Designing a Minibinder for a Bacterial Thioesterase

How can a small protein cover a greasy patch while satisfying the polar groups around it? This site on a bacterial thioesterase offers hydrophobic side chains on β-strands, bordered by serines, threonines and positive charges. Covering the first sheds water favorably, but burying the others without partners is costly.

Target sequence: MSQTFSTPIELRFSDLDLYGHVNSVVYFTYLETARVKLFQDFFHDMTARNIFTLVVRAECDYKLPILFGDSLIVSVNIGRIGTSSFDLDYRLHDGSEKTYATARTTMVCFDNVRKTTIPVPNSITTMA

Starting binder, 64 residues: MKEYTVEFKGKEYTFYAPESSEVETAELKDDDDRELYLIIIKDKNGRYSVIVIDEDGNVFITLL

All structures and binding effects here are computed estimates that no experiment has tested. Each mutant is built from the incumbent, the best design so far, and compared with it. Substitutions are always in the binder.

1. Problem: What does Arg47→Asn, in strand 5, do? Solution: Predicted binding is essentially unchanged. Neither side chain holds a steady contact with the target, which probably makes the charge dispensable. Elsewhere, binder Asp31 gains a salt bridge to target Arg80. The starting design remains the incumbent.

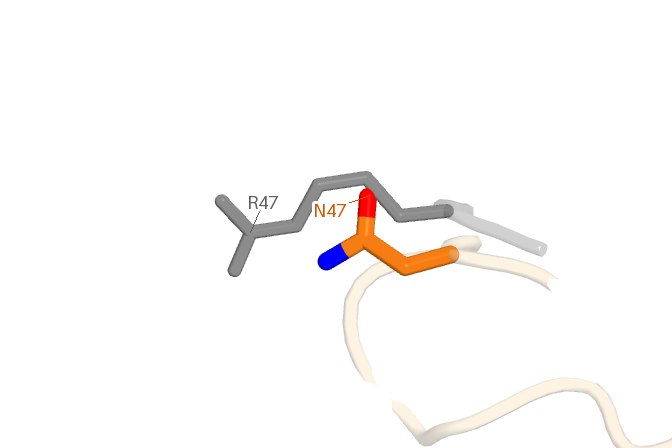
Arg47→Asn, with the old side chain gray and the new one orange; target residues, blue in these close-ups, are too distant to appear. Dashes in these pictures mark polar contacts in a single prediction; only those that persist from model to model count as bonds in the text.

2. Problem: How does Phe60→Leu, in strand 6, fare? Solution: It is expected neither to help nor to hurt, and is set aside. Leucine rests against target Val56 as phenylalanine does, so this contact apparently needs no aromatic ring.

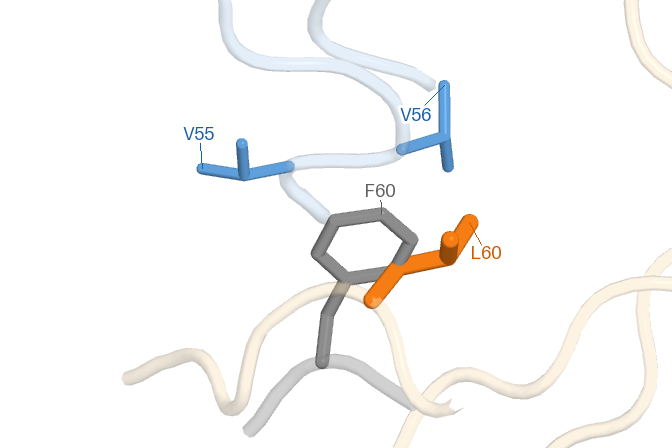
Phe60→Leu beside target Val55 and Val56.

3. Problem: What follows from Ser21→Asp, in a loop, with Ile61→Val, in strand 6? Solution: Predicted binding stays about level, and the incumbent stands. Neither position engages the target steadily, before or after. The Asp31 bridge to target Arg80 appears, while binder Leu36 slips off target Val56.

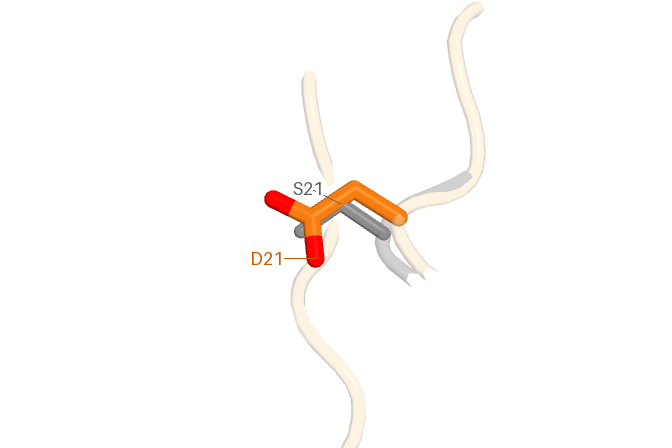
Ser21→Asp, with no target residue near enough to draw.

4. Problem: What happens with Leu38→Trp, in strand 4, and Val52→Ala, in strand 5? Solution: The pair is predicted to destabilize the complex and is dropped. In the incumbent, both residues touch target Leu54, and Leu38 also meets target Phe110. The mutant cannot be placed reliably, so crowding by tryptophan and a gap left by alanine are only possibilities.

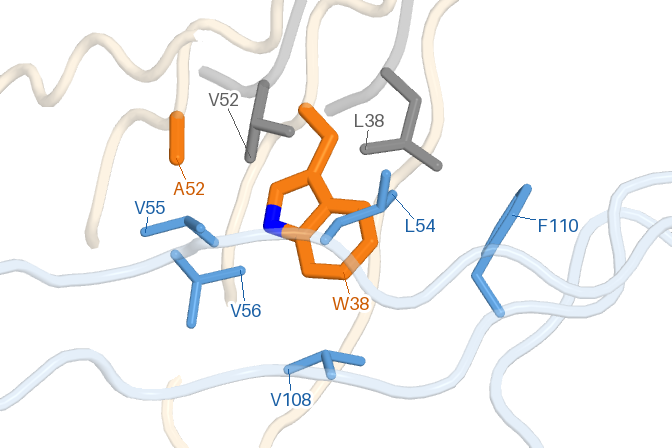
Leu38→Trp and Val52→Ala with target Leu54, Val55, Val56, Val108 and Phe110.

5. Problem: What about Leu38→His alone? Solution: This mutant is predicted to bind more weakly and is discarded. Its position on the target is uncertain, but a polar ring is plausibly a poor replacement for leucine against target Leu54 and Phe110.

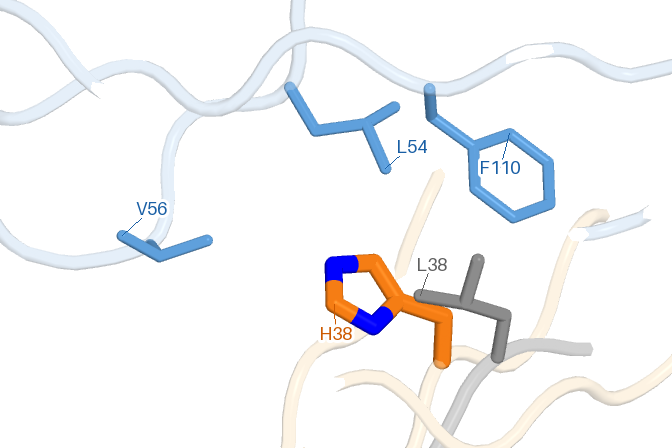
Leu38→His with target Leu54, Val56 and Phe110.

6. Problem: And Leu38→Phe? Solution: It is also expected to hurt, again without a trustworthy arrangement, so Leu38 stays. Phenylalanine is thoroughly hydrophobic, which suggests that shape matters too: target Leu54 and Phe110 may accommodate a branched chain better than a flat ring.

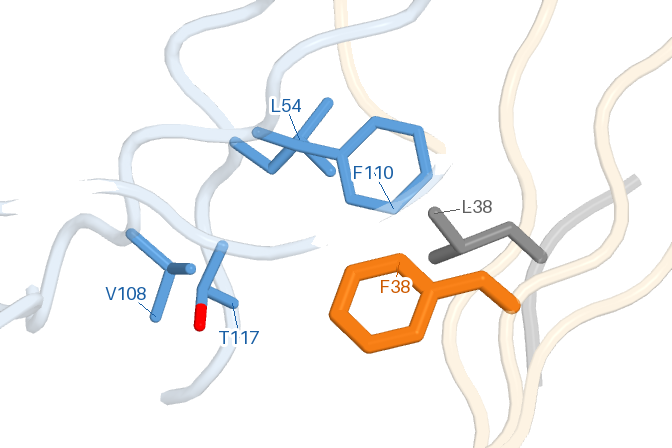
Leu38→Phe with target Leu54, Val108, Phe110 and Thr117.

7. Problem: What does Lys29→Pro do in strand 3? Solution: It is predicted to impair binding and is rejected. Lys29 only grazes target Thr117, so side-chain contact explains little, and the mutant's placement is unresolved. Proline lacks a backbone NH and may distort the strand.

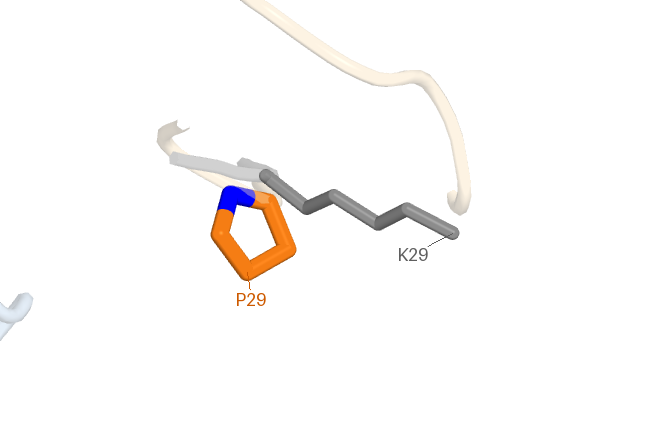
Lys29→Pro, with no target residue within drawing range.

8. Problem: How does Ile40→Trp, in strand 4, compare? Solution: Weaker binding is predicted, and Ile40 is retained. Isoleucine nestles among target Phe52, Phe110 and Lys115. The much larger indole may not fit, though no dependable model of this complex shows it.

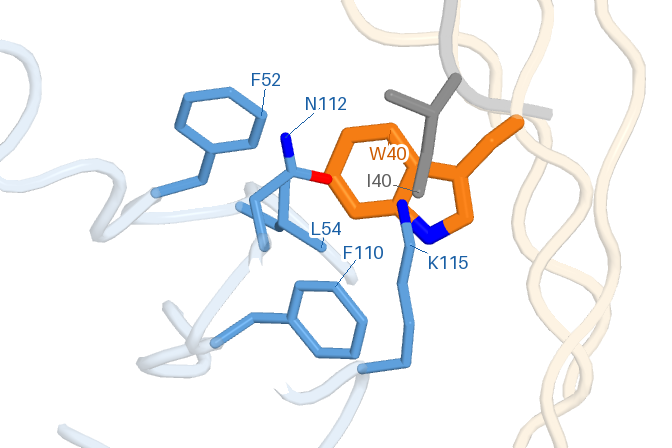
Ile40→Trp among target Phe52, Leu54, Phe110, Asn112 and Lys115.

9. Problem: What comes of Asp30→Ala, in strand 3? Solution: Predicted binding hardly moves, and the incumbent holds. Alanine settles against target Val108, which aspartate only brushes. Binder Asp31 gains the bridge to target Arg80 and a backbone hydrogen bond to Ser84, but loses packing against Thr83. These shifts bring no clear net benefit.

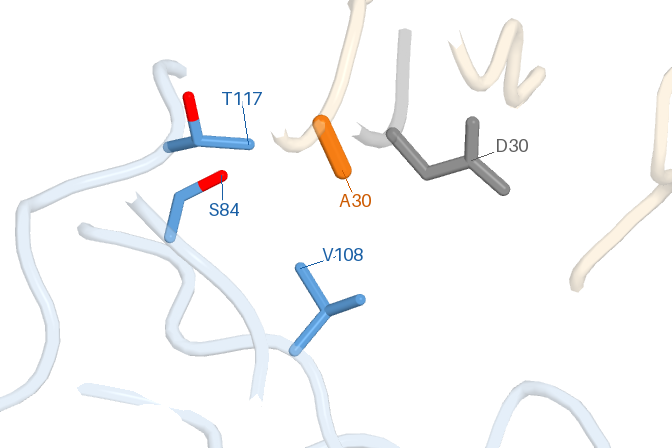
Asp30→Ala near target Ser84, Val108 and Thr117.

10. Problem: What does Thr62→Asn, in strand 6, do? Solution: It is predicted to stabilize the complex greatly, and this mutant becomes the incumbent. Threonine touches only target Leu54. Asparagine keeps that contact, reaches target Val55 and hydrogen-bonds to its backbone. An amide suits a strand's exposed backbone groups, and this bond probably anchors the binder. Binder Phe60 also gains target Val55, Leu28 gains Thr116 and Asp31 bridges to Arg80, while Leu36 loosens from Val56.

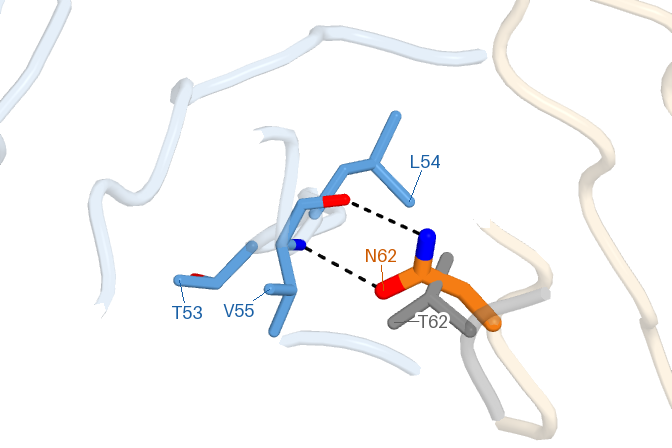
Thr62→Asn beside target Thr53, Leu54 and Val55.

11. Problem: What follows from Leu28→Pro, in strand 3, with Tyr48→Ala, in strand 5? Solution: The mutant is predicted to bind far more weakly and is dropped. Proline preserves leucine's contacts with target Phe110, Thr116 and Thr117, but alanine loses tyrosine's packing against target Phe52 and its hydrogen bond to Asn112. Binder Glu24 and Ile40 lose packing with target Lys115, although Ala26 gains it and Lys29 forms a backbone hydrogen bond to target Thr117. Losing tyrosine is a plausible cause, but strain from proline cannot be excluded.

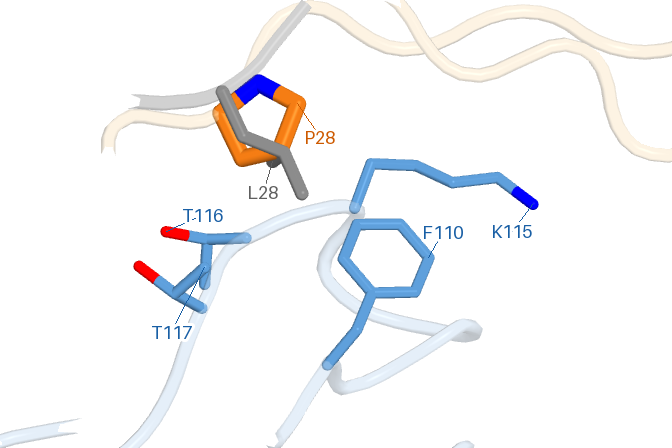
Leu28→Pro with target Phe110, Lys115, Thr116 and Thr117.

12. Problem: What happens with Glu24→Trp, in strand 3, and Asp31→Thr, in a loop? Solution: Together they are expected to hurt severely, and neither is kept. Glu24 forms a salt bridge with target Lys115. Asp31 pairs with target Arg80 and hydrogen-bonds to the backbone of Thr83, Ser84 and Ser85, as well as to both serine side chains. Removing the two carboxylates probably undermines these anchors, but the mutant's placement is uncertain and their shares cannot be separated.

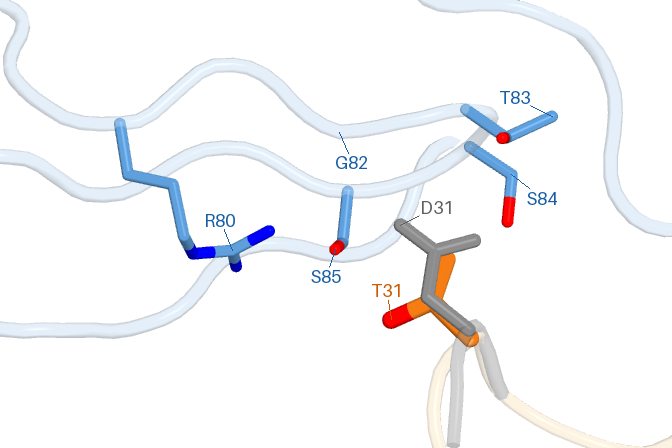
Asp31→Thr, laid onto the earlier design's pose, with target Arg80, Gly82, Thr83, Ser84 and Ser85.

13. Problem: How do Leu28→Asn and Asn62→Gln fare together? Solution: They are predicted to destabilize the complex sharply, so the incumbent stays. Asn28 hydrogen-bonds to target Thr116 and the backbone of Lys115 and Thr117, but gives up Phe110. The longer Gln62 keeps the bond to target Val55's backbone yet no longer nestles against that residue. The new hydrogen bonds apparently fail to repay lost packing, though either substitution could be responsible.

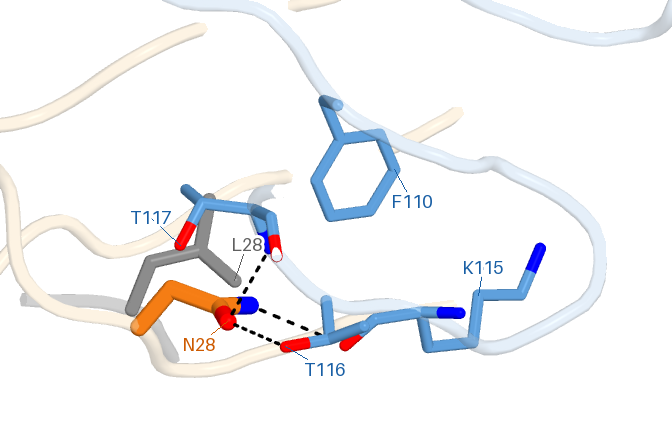
Leu28→Asn with target Phe110, Lys115, Thr116 and Thr117.

14. Problem: What do Leu36→Ile and Leu38→Phe do in strand 4? Solution: Binding is predicted to weaken, and both are rejected. Ile36 loses leucine's faint contact with target Val56 and Val108. Phe38 still meets target Leu54 and Phe110, but binder Leu28, Ile40 and Val52 part from target Thr117, Lys115 and Leu54, respectively. The ring may prop the surfaces apart, consistent with mutant 6, although Ile36 could contribute.

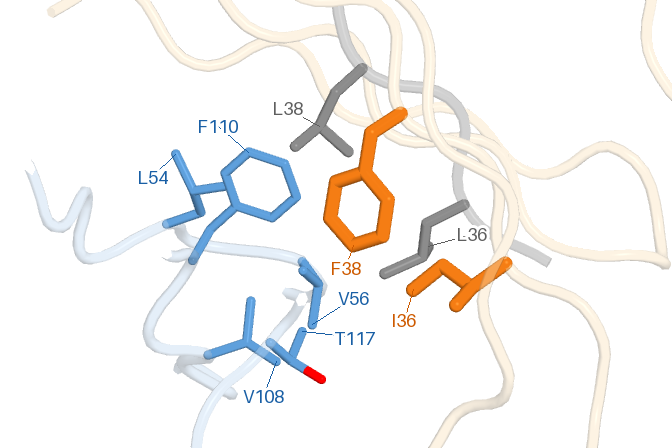
Leu38→Phe and Leu36→Ile with target Leu54, Val56, Val108, Phe110 and Thr117.

15. Problem: What comes of Asp31→Glu with Phe60→Val? Solution: The pair is predicted to impair binding heavily and is discarded. Glutamate retains the bridge to target Arg80 and the backbone hydrogen bonds, and adds contact with Gly82, but loses Ser84's side chain. Val60 keeps target Val55 and exchanges Ala58 for Val56. A longer acid may fit the loop poorly, or valine may cover too little surface; these modest contact changes do not settle it.

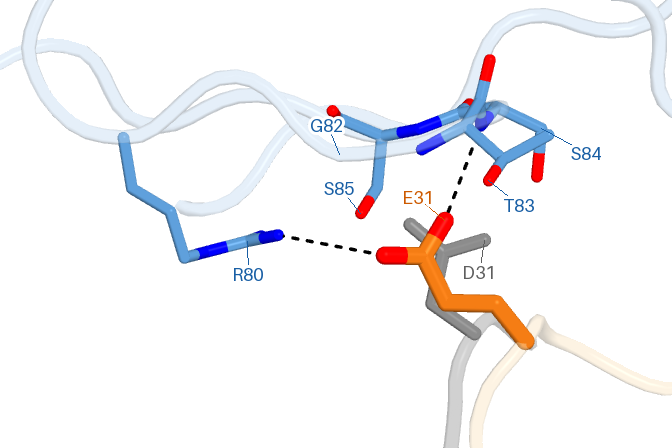
Asp31→Glu with target Arg80, Gly82, Thr83, Ser84 and Ser85.

16. Problem: What does Glu35→Asp, in strand 4, do? Solution: No appreciable change in binding is predicted, and the incumbent remains. Neither acid steadily contacts the target. Binder Asp31 loses its bridge to target Arg80, further suggesting that this intermittent pairing matters little.

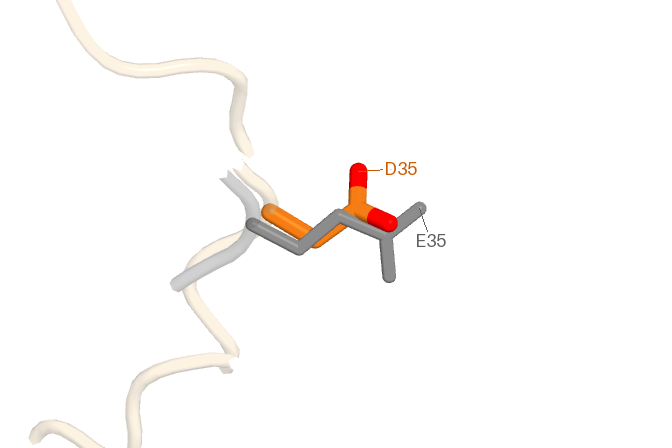
Glu35→Asp, with no target residue close enough to show.

17. Problem: What follows from Leu28→Ile with Leu63→His, in strand 6? Solution: This mutant is predicted to bind more tightly and becomes the incumbent. Isoleucine touches the same target residues as leucine: Phe110, Thr116 and Thr117. Position 63 makes no steady contact either way, and binder Leu64 loses target Thr47. The contacts do not explain the gain. Isoleucine's β-branching may favor the strand, but neither substitution is tested alone.

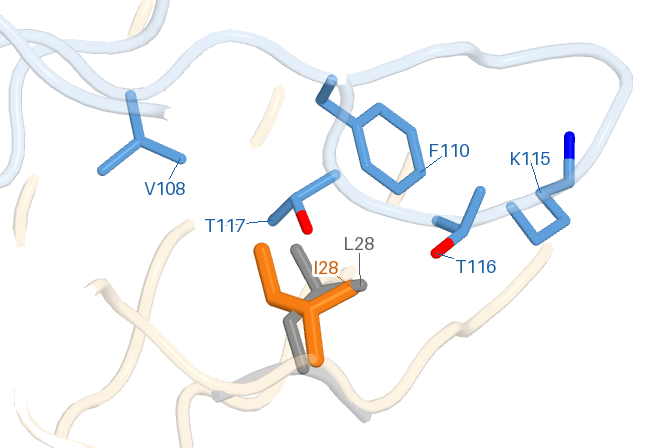
Leu28→Ile with target Val108, Phe110, Lys115, Thr116 and Thr117.

The best design overall carries Thr62→Asn, Leu28→Ile and Leu63→His. Its modeled interface is confident, and it is predicted to bind far more tightly than the starting design.

Final sequence: MKEYTVEFKGKEYTFYAPESSEVETAEIKDDDDRELYLIIIKDKNGRYSVIVIDEDGNVFINHL

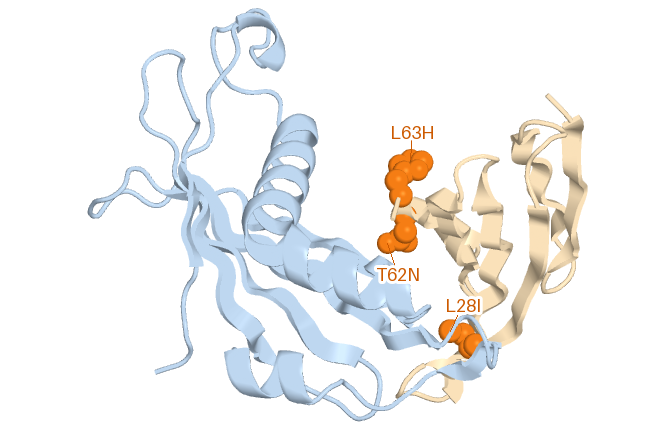
The final complex, with the target pale blue, the binder pale orange and side chains that differ from the start as orange spheres.

What does this target want? The predictions favor a hydrophobic center of moderately sized side chains: binder Ile28, Leu38 and Ile40 around target Phe110, with Leu38, Val50 and Val52 over target Leu54. Binder Phe60 covers target Val55 through Ala58, though leucine serves comparably in the starting design.

At the rim, they favor precisely placed polar groups. The clearest case is binder Asn62, hydrogen-bonded to target Val55's backbone. Also worth keeping, though changed only in paired substitutions, are binder Asp31 at the target's Thr83–Ser85 turn, Glu24 opposite target Lys115, and Tyr48 against target Phe52 and Asn112.

The predictions argue against rings at binder position 38, tryptophan at 40 and proline at 29, and more tentatively against giving up hydrophobic contact at 28 for extra hydrogen bonds.